# Editing a minibinder against a Parcubacteria UPF0102 protein

Target, UPF0102 protein A3A32_00280 from the Parcubacteria group: MPAVQGIGEMGEKIAADYLRKTGCKIIEKNYGGKFSSGLIGGEIDIIAKKNGVIHFVEVKSSAAKNPPAEDYFPPEARVNEAKEKRLIKTALLWLTRHRMPLDSKWQIDILSCVIDAETLKAKIRYFPNAIAARF

Starting binder: MDEDLTPEERARERIRRILLRQKEGGVTLTREELLLNFRLNREQLYKGFDRIYGDDEEADRRYLEIVDEVRRELGIDD

This is the structural model for those sequences.
Amino acid sequence: MPAVQGIGEMGEKIAADYLRKTGCKIIEKNYGGKFSSGLIGGEIDIIAKKNGVIHFVEVKSSAAKNPPAEDYFPPEARVNEAKEKRLIKTALLWLTRHRMPLDSKWQIDILSCVIDAETLKAKIRYFPNAIAARF
Amino acid sequence: MDEDLTPEERARERIRRILLRQKEGGVTLTREELLLNFRLNREQLYKGFDRIYGDDEEADRRYLEIVDEVRRELGIDD
């Protein structure tokens, strides 16, 4: 019997596996904690490294069963401006806490994970460098 | 031009790169947040800069002066 928090945890596990398959090394998960508001000003779901670049990854998870095509279009839209600024600030503070230079190579990515509620199969859409790239 | 930069010139160039990236992202750290990163990276990234001055407090003050100068140069307001 899957836990009630299972979709978010499942989505993050699936995202981490996907990132590893694309060549990322996972550095940290749940920085700032989904359960710990106010720890350091924000939250980042996955922090990974690939080719000398640090990836701060926001994972957007959902579950669906026969959803309308248009409404099934979750987090492909850009993160709103306030959320963008929080992610950037949190990434910069993470660099400091880990004694990393503020001129390190880093980017913020968005990874959408839509899980079929019956089969538990996932559809992933990955938007690298999504915050800096402006859609 | 293979001239070595002075420790202060190297620090200023690094600070300029950092603040420009932050300005482009629309999020700049406070002076206190920048200072914390400087303190944690002083020996590794600011070689020689930290040894010009008589103590860590003087180095911190000078670092912040350079930050203020570069913020003005780049048009960054608080």

The target site comprises a helix bearing Lys85, Ile88, Lys89, Leu92, Leu93 and Thr96, a loop from Arg99 to Ser104, and a strand carrying Trp106. The binder meets it with two helices and their connecting loop. Below, residues numbered 78 or lower are the binder's, and higher ones are the target's.

All structures and outcomes come from comparing computed models, not from measurements. Each mutant is built on the baseline, the best design so far.

## Leu20→Arg and Phe38→Tyr

Problem: Leu20 in the first helix and Phe38 in the second make no steady target contact. Would you expect Leu20→Arg with Phe38→Tyr to help engagement?

Solution: Yes, it is predicted to help, and this mutant becomes the baseline. Neither new residue holds a target contact, so the gain is unexplained, though a more polar surface may suit the binder.

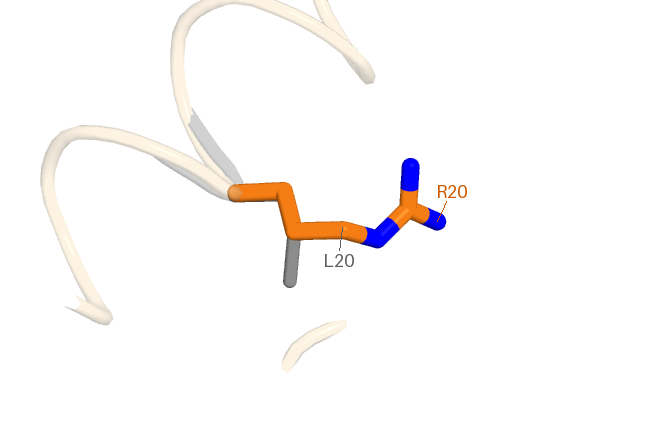
Leu20→Arg, with no target residue near enough to draw; close-ups show old side chains in gray, new ones in orange and target residues in blue. Throughout, dashed lines are the polar contacts of just the one model drawn; the description keeps to bonds found in a majority of the models.

## Ile18→Tyr and Asn41→Trp

Problem: Ile18, in the first helix, rests against Leu102 and Asp103; Asn41, in the second, grazes Arg99, Met100 and Pro101. Would Ile18→Tyr with Asn41→Trp be an upgrade?

Solution: No, a large predicted downgrade, with no reliable docked arrangement. Either aromatic ring might crowd the target loop.

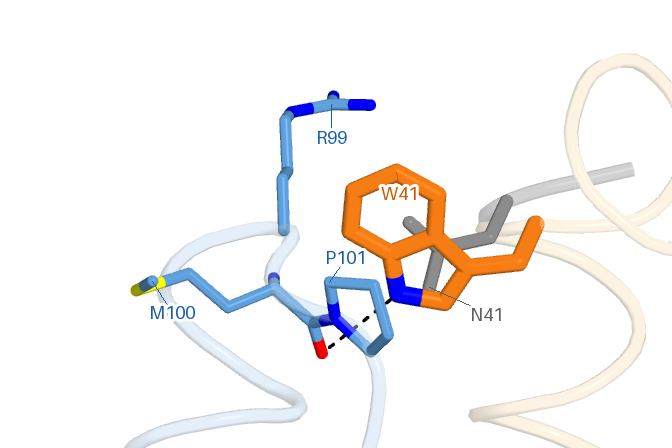
Asn41→Trp beside target Arg99, Met100 and Pro101.

## Gln44→Lys

Problem: Gln44, in the second helix, has no lasting target contact. How does Gln44→Lys compare with the baseline?

Solution: It is predicted to outperform it and is carried forward. Lys44 makes no steady contact either, leaving the improvement without a visible cause.

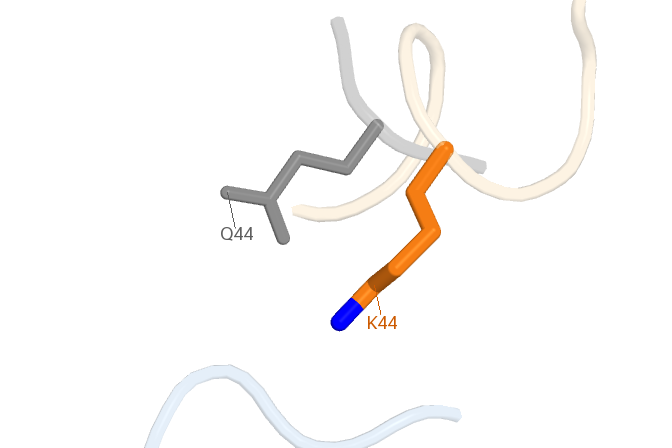
Gln44→Lys, with no target residue close enough to draw.

## Arg21→Leu and Asn41→Asp

Problem: Arg21, in the first helix, lies against Trp106 and hydrogen-bonds to its backbone, while Asn41 skims the target loop. Does Arg21→Leu with Asn41→Asp sacrifice binding strength?

Solution: Yes, predicted strength falls sharply, and no convincing complex forms. Leucine's side chain cannot make arginine's hydrogen bond, and aspartate may repel the loop's backbone oxygens. Either could be responsible.

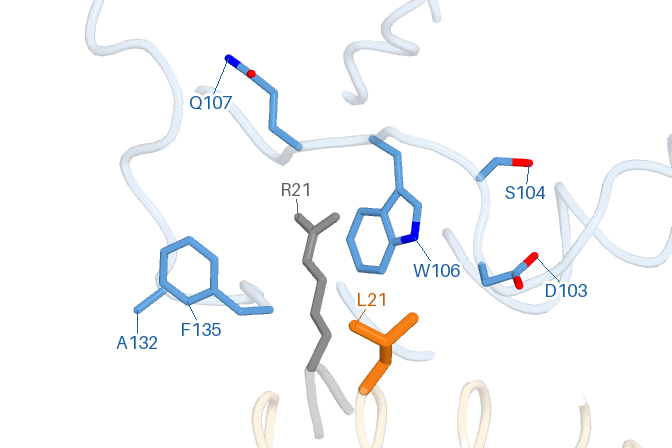
Arg21→Leu near target Asp103, Ser104, Trp106 and Gln107.

## Leu45→Trp

Problem: Leu45, in the second helix, sits against Pro101. How would binding shift with Leu45→Trp?

Solution: It is predicted to weaken. Trp45 still meets Pro101, and Asn41 gains a hydrogen bond to the Met100 backbone, but Glu33 leaves Leu93. The large ring may fit this spot less comfortably.

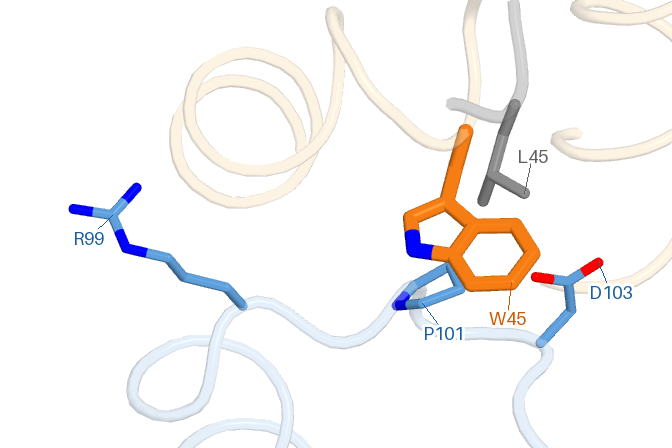
Leu45→Trp near target Arg99, Pro101 and Asp103.

## Thr28→Ile and Leu45→Val

Problem: Thr28, in the binder's loop, has no steady target contact, and Leu45 touches Pro101. Would you expect Thr28→Ile with Leu45→Val to help engagement?

Solution: Yes, the models say it should, and both edits join the baseline. Val45 keeps Pro101, Ile28 makes no steady contact, and Glu33 loses Leu93. Lys44 now hydrogen-bonds to the Arg99 backbone. A smaller residue 45 may let the helix settle closer, but neither edit can be credited alone.

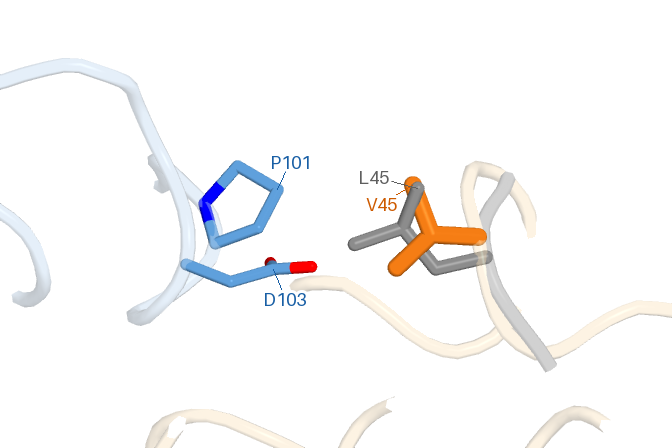
Leu45→Val near target Pro101 and Asp103.

## Ile18→Leu and Leu40→Ala

Problem: Ile18 touches Leu102 and Asp103, while Leu40, in the second helix, covers Thr96. Suppose someone swaps in Ile18→Leu and Leu40→Ala. Is that an upgrade?

Solution: No, a predicted downgrade. Leu18 keeps the same partners, but Ala40 touches Arg99 instead of Thr96, and Arg21 loses its hold on Trp106. Altered shape at either position may shift the first helix off the strand.

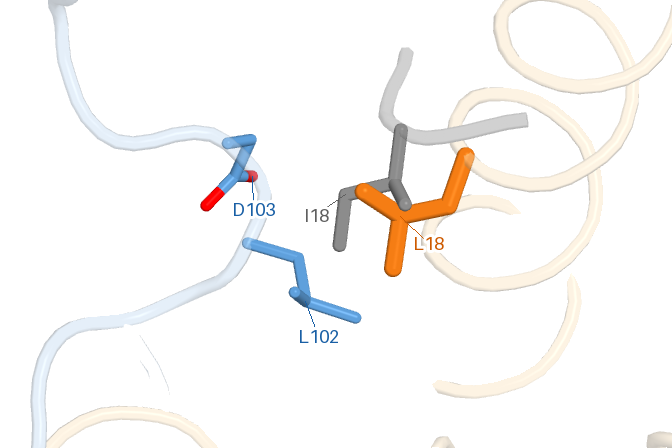
Ile18→Leu beside target Leu102 and Asp103.

## Arg14→Gln and Asn37→Ile

Problem: Arg14, in the first helix, forms a salt bridge with Asp103. Asn37, in the second, hydrogen-bonds to Thr96 and the backbones of Met100 and Leu102. How does Arg14→Gln with Asn37→Ile compare with the baseline?

Solution: It is predicted to underperform badly, with no trustworthy placement. Glutamine lacks the charge and isoleucine the hydrogen-bonding amide, so polar anchors on both helices are probably lost.

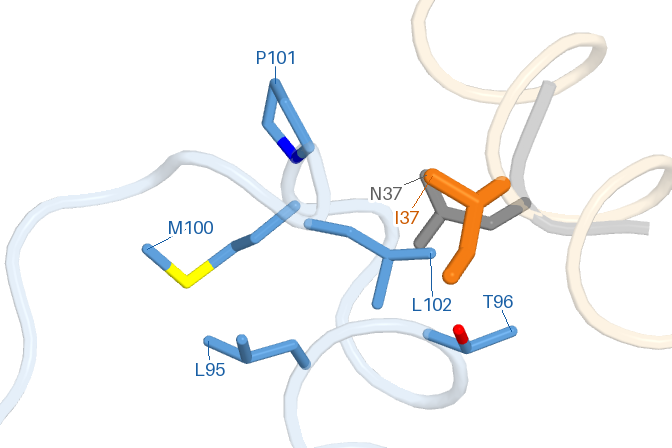
Asn37→Ile, laid onto the earlier design's pose, near target Thr96, Met100 and Leu102.

## Ile15→Val and Asn41→Val

Problem: Ile15, in the first helix, has no steady target contact. In this baseline, Asn41 touches Met100 and Pro101 and hydrogen-bonds to the Met100 backbone. Does Ile15→Val with Asn41→Val sacrifice strength?

Solution: No, predicted strength is roughly preserved, though the baseline stays. Val15 makes no steady contact, while Val41 nestles against Arg99, Met100 and Pro101. Nonpolar contact may offset the lost hydrogen bonds at position 41 and between Asn37 and Leu102.

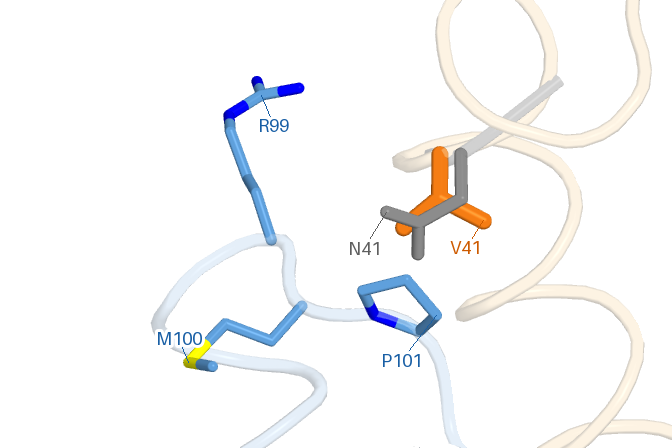
Asn41→Val beside target Arg99, Met100 and Pro101.

## Gln22→Arg and Glu33→Gln

Problem: Gln22, in the first helix, leans on Leu92, and Glu33, in the second, forms a salt bridge with Lys89. How would binding shift with Gln22→Arg and Glu33→Gln?

Solution: It is predicted to weaken greatly, and the binder finds no dependable position. Both edits make it more positive opposite a lysine-bearing helix, which may be unfavorable.

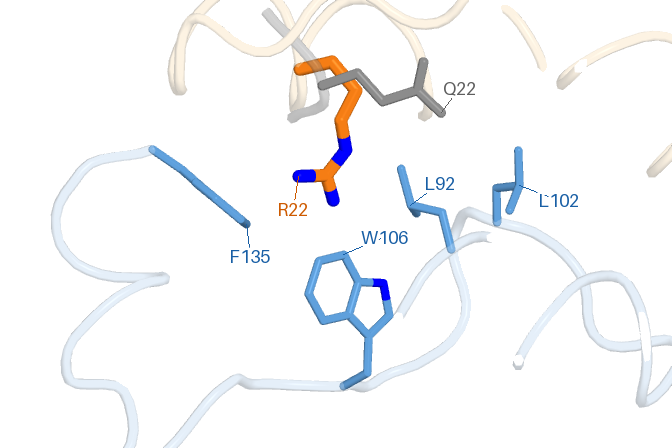
Gln22→Arg near target Leu92, Leu102 and Trp106.

## Asn37→His and Asn41→Arg

Problem: Both asparagines hydrogen-bond to the target loop's backbone, and Asn37 also bonds to Thr96. Would you expect Asn37→His with Asn41→Arg to help engagement?

Solution: No, it should hinder it severely, as the models give no credible complex. Both replacements can donate hydrogen bonds, so size or geometry is the likelier trouble, perhaps along with charge repulsion from Arg99.

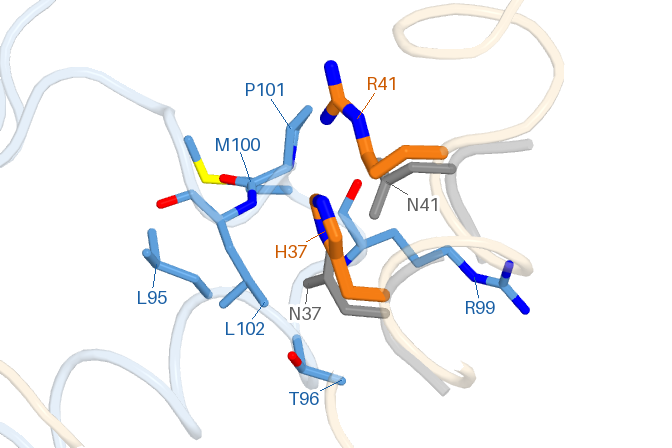
Asn37→His and Asn41→Arg, laid onto the earlier design's pose, near target Thr96 and Arg99 through Leu102.

## Ile18→Met and Leu29→Ile

Problem: Ile18 meets Leu102 and Asp103, while Leu29, in the binder's loop, touches Lys89, Leu92 and Leu102. Would Ile18→Met with Leu29→Ile be an upgrade?

Solution: No, a steep predicted downgrade. Met18 keeps its partners, but Ile29 loses Lys89, Gln22 leaves Leu92, and Asn37 drops its bond to Leu102. The Ile28 backbone gains a bond to Lys89. This greasy patch appears sensitive to shape, though either edit could be the cause.

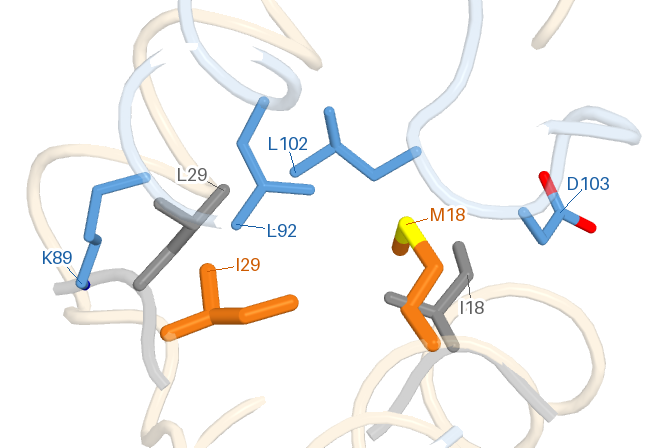
Leu29→Ile and Ile18→Met near target Lys89, Leu92, Leu102 and Asp103.

## Arg17→Glu and Asn41→His

Problem: Arg17, in the first helix, forms a salt bridge with Asp103, and Asn41 bonds to the Met100 backbone. How does Arg17→Glu with Asn41→His compare with the baseline?

Solution: It is predicted to underperform. His41 bonds to the backbones of Arg99 and Met100, but Lys44 loses its Arg99 bond and Glu17 makes no steady contact. Charge reversal near Asp103 plausibly contributes.

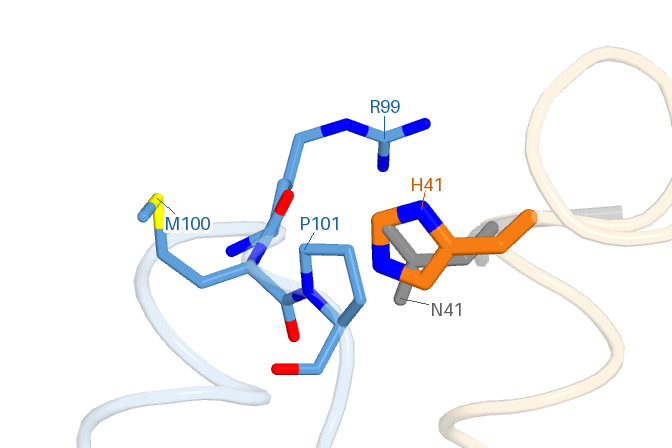
Asn41→His beside target Arg99, Met100 and Pro101.

## Gln22→Ser and Asn37→Val

Problem: Gln22 touches Leu92, and Asn37 links Thr96 to the target loop's backbone. Does Gln22→Ser with Asn37→Val sacrifice strength?

Solution: Yes, the predicted loss is large, and no reliable docking emerges. Serine may be too short to reach Leu92, and valine cannot reproduce asparagine's hydrogen bonds.

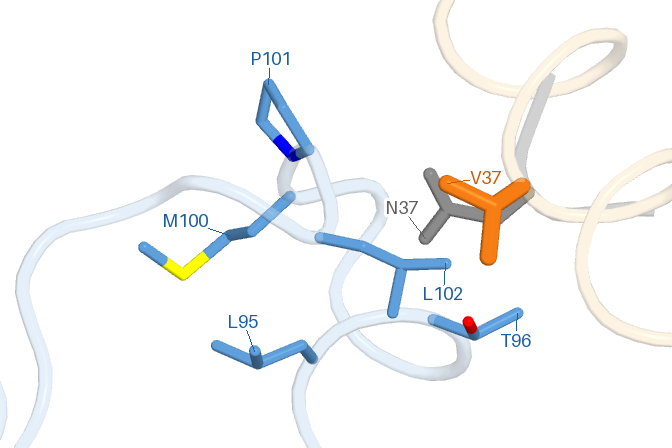
Asn37→Val, laid onto the earlier design's pose, near target Thr96, Met100 and Leu102.

## Asn41→Asp and Lys44→Trp

Problem: Asn41 and Lys44 hydrogen-bond to the backbones of Met100 and Arg99, respectively. How would binding shift with Asn41→Asp and Lys44→Trp?

Solution: It is predicted to weaken considerably. Trp44 keeps the Arg99 bond and reaches Pro101, but Asp41 touches only Arg99, and Asn37 loses its bond to Leu102. Since valine is tolerated at 41, aspartate's charge or tryptophan's bulk seems a likelier cause than the missing Met100 bond.

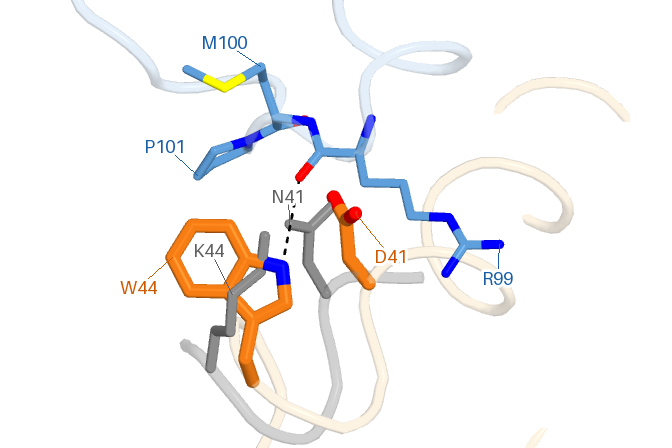
Asn41→Asp and Lys44→Trp beside target Arg99, Met100 and Pro101.

## Arg14→His and Val27→Tyr

Problem: Arg14 pairs with Asp103, and Val27, in the binder's loop, fits against Lys85, Ile88 and Lys89. Would you expect Arg14→His with Val27→Tyr to help engagement?

Solution: No, it is predicted to hinder it. His14 offers Asp103 a hydrogen bond in place of the salt bridge. Tyr27 keeps Ile88 but trades the lysines for Leu92, which Gln22 loses. Weaker charge pairing and extra bulk may both contribute.

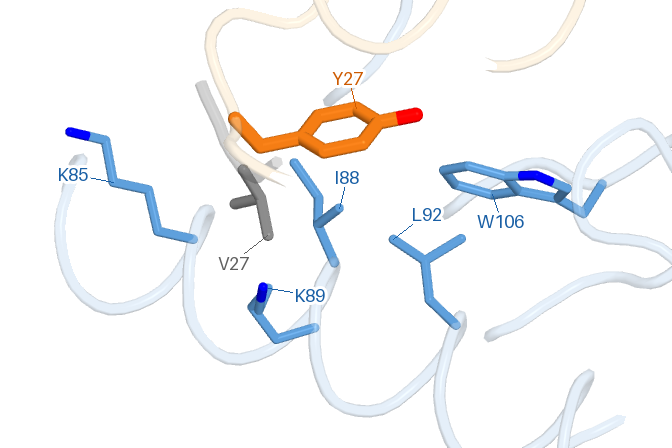
Val27→Tyr near target Lys85, Ile88, Lys89, Leu92 and Trp106.

## What this target wants

The best design is the Thr28→Ile, Leu45→Val mutant, which also carries Leu20→Arg, Phe38→Tyr and Gln44→Lys. Its modelled interface is confident, and its predicted binding is far better than the starting binder's.

Final binder: MDEDLTPEERARERIRRILRRQKEGGVILTREELLLNYRLNREKVYKGFDRIYGDDEEADRRYLEIVDEVRRELGIDD

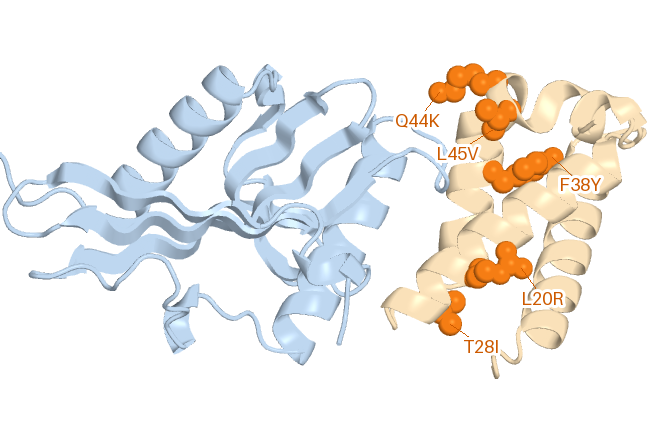
The final complex, with the target pale blue, the binder pale orange and side chains that differ from the start as orange spheres.

The predictions favor keeping the polar anchors: Arg14 and Arg17 at target Asp103, Arg21 at Trp106, Glu33 at Lys89, and Asn37 at Thr96 and the loop backbone. Every mutant replacing Asn37 loses its reliable pose, though each also carries another edit.

They also favor closely fitting aliphatic residues: Ile18 on Leu102, Val27 and Leu29 along the target helix, and Leu36 and Leu40 over Thr96, with Gln22 reaching Leu92. Beside the target loop, they favor compact, neutral asparagine or valine at 41, lysine at 44 and a small hydrophobic residue at 45.

The models argue against bulky aromatics at these contacts, acidic residues at 17 or 41, and lost salt bridges. Because most edits come in pairs, these preferences remain inferences. Several retained edits make no steady target contact, so positions outside the interface also deserve attention.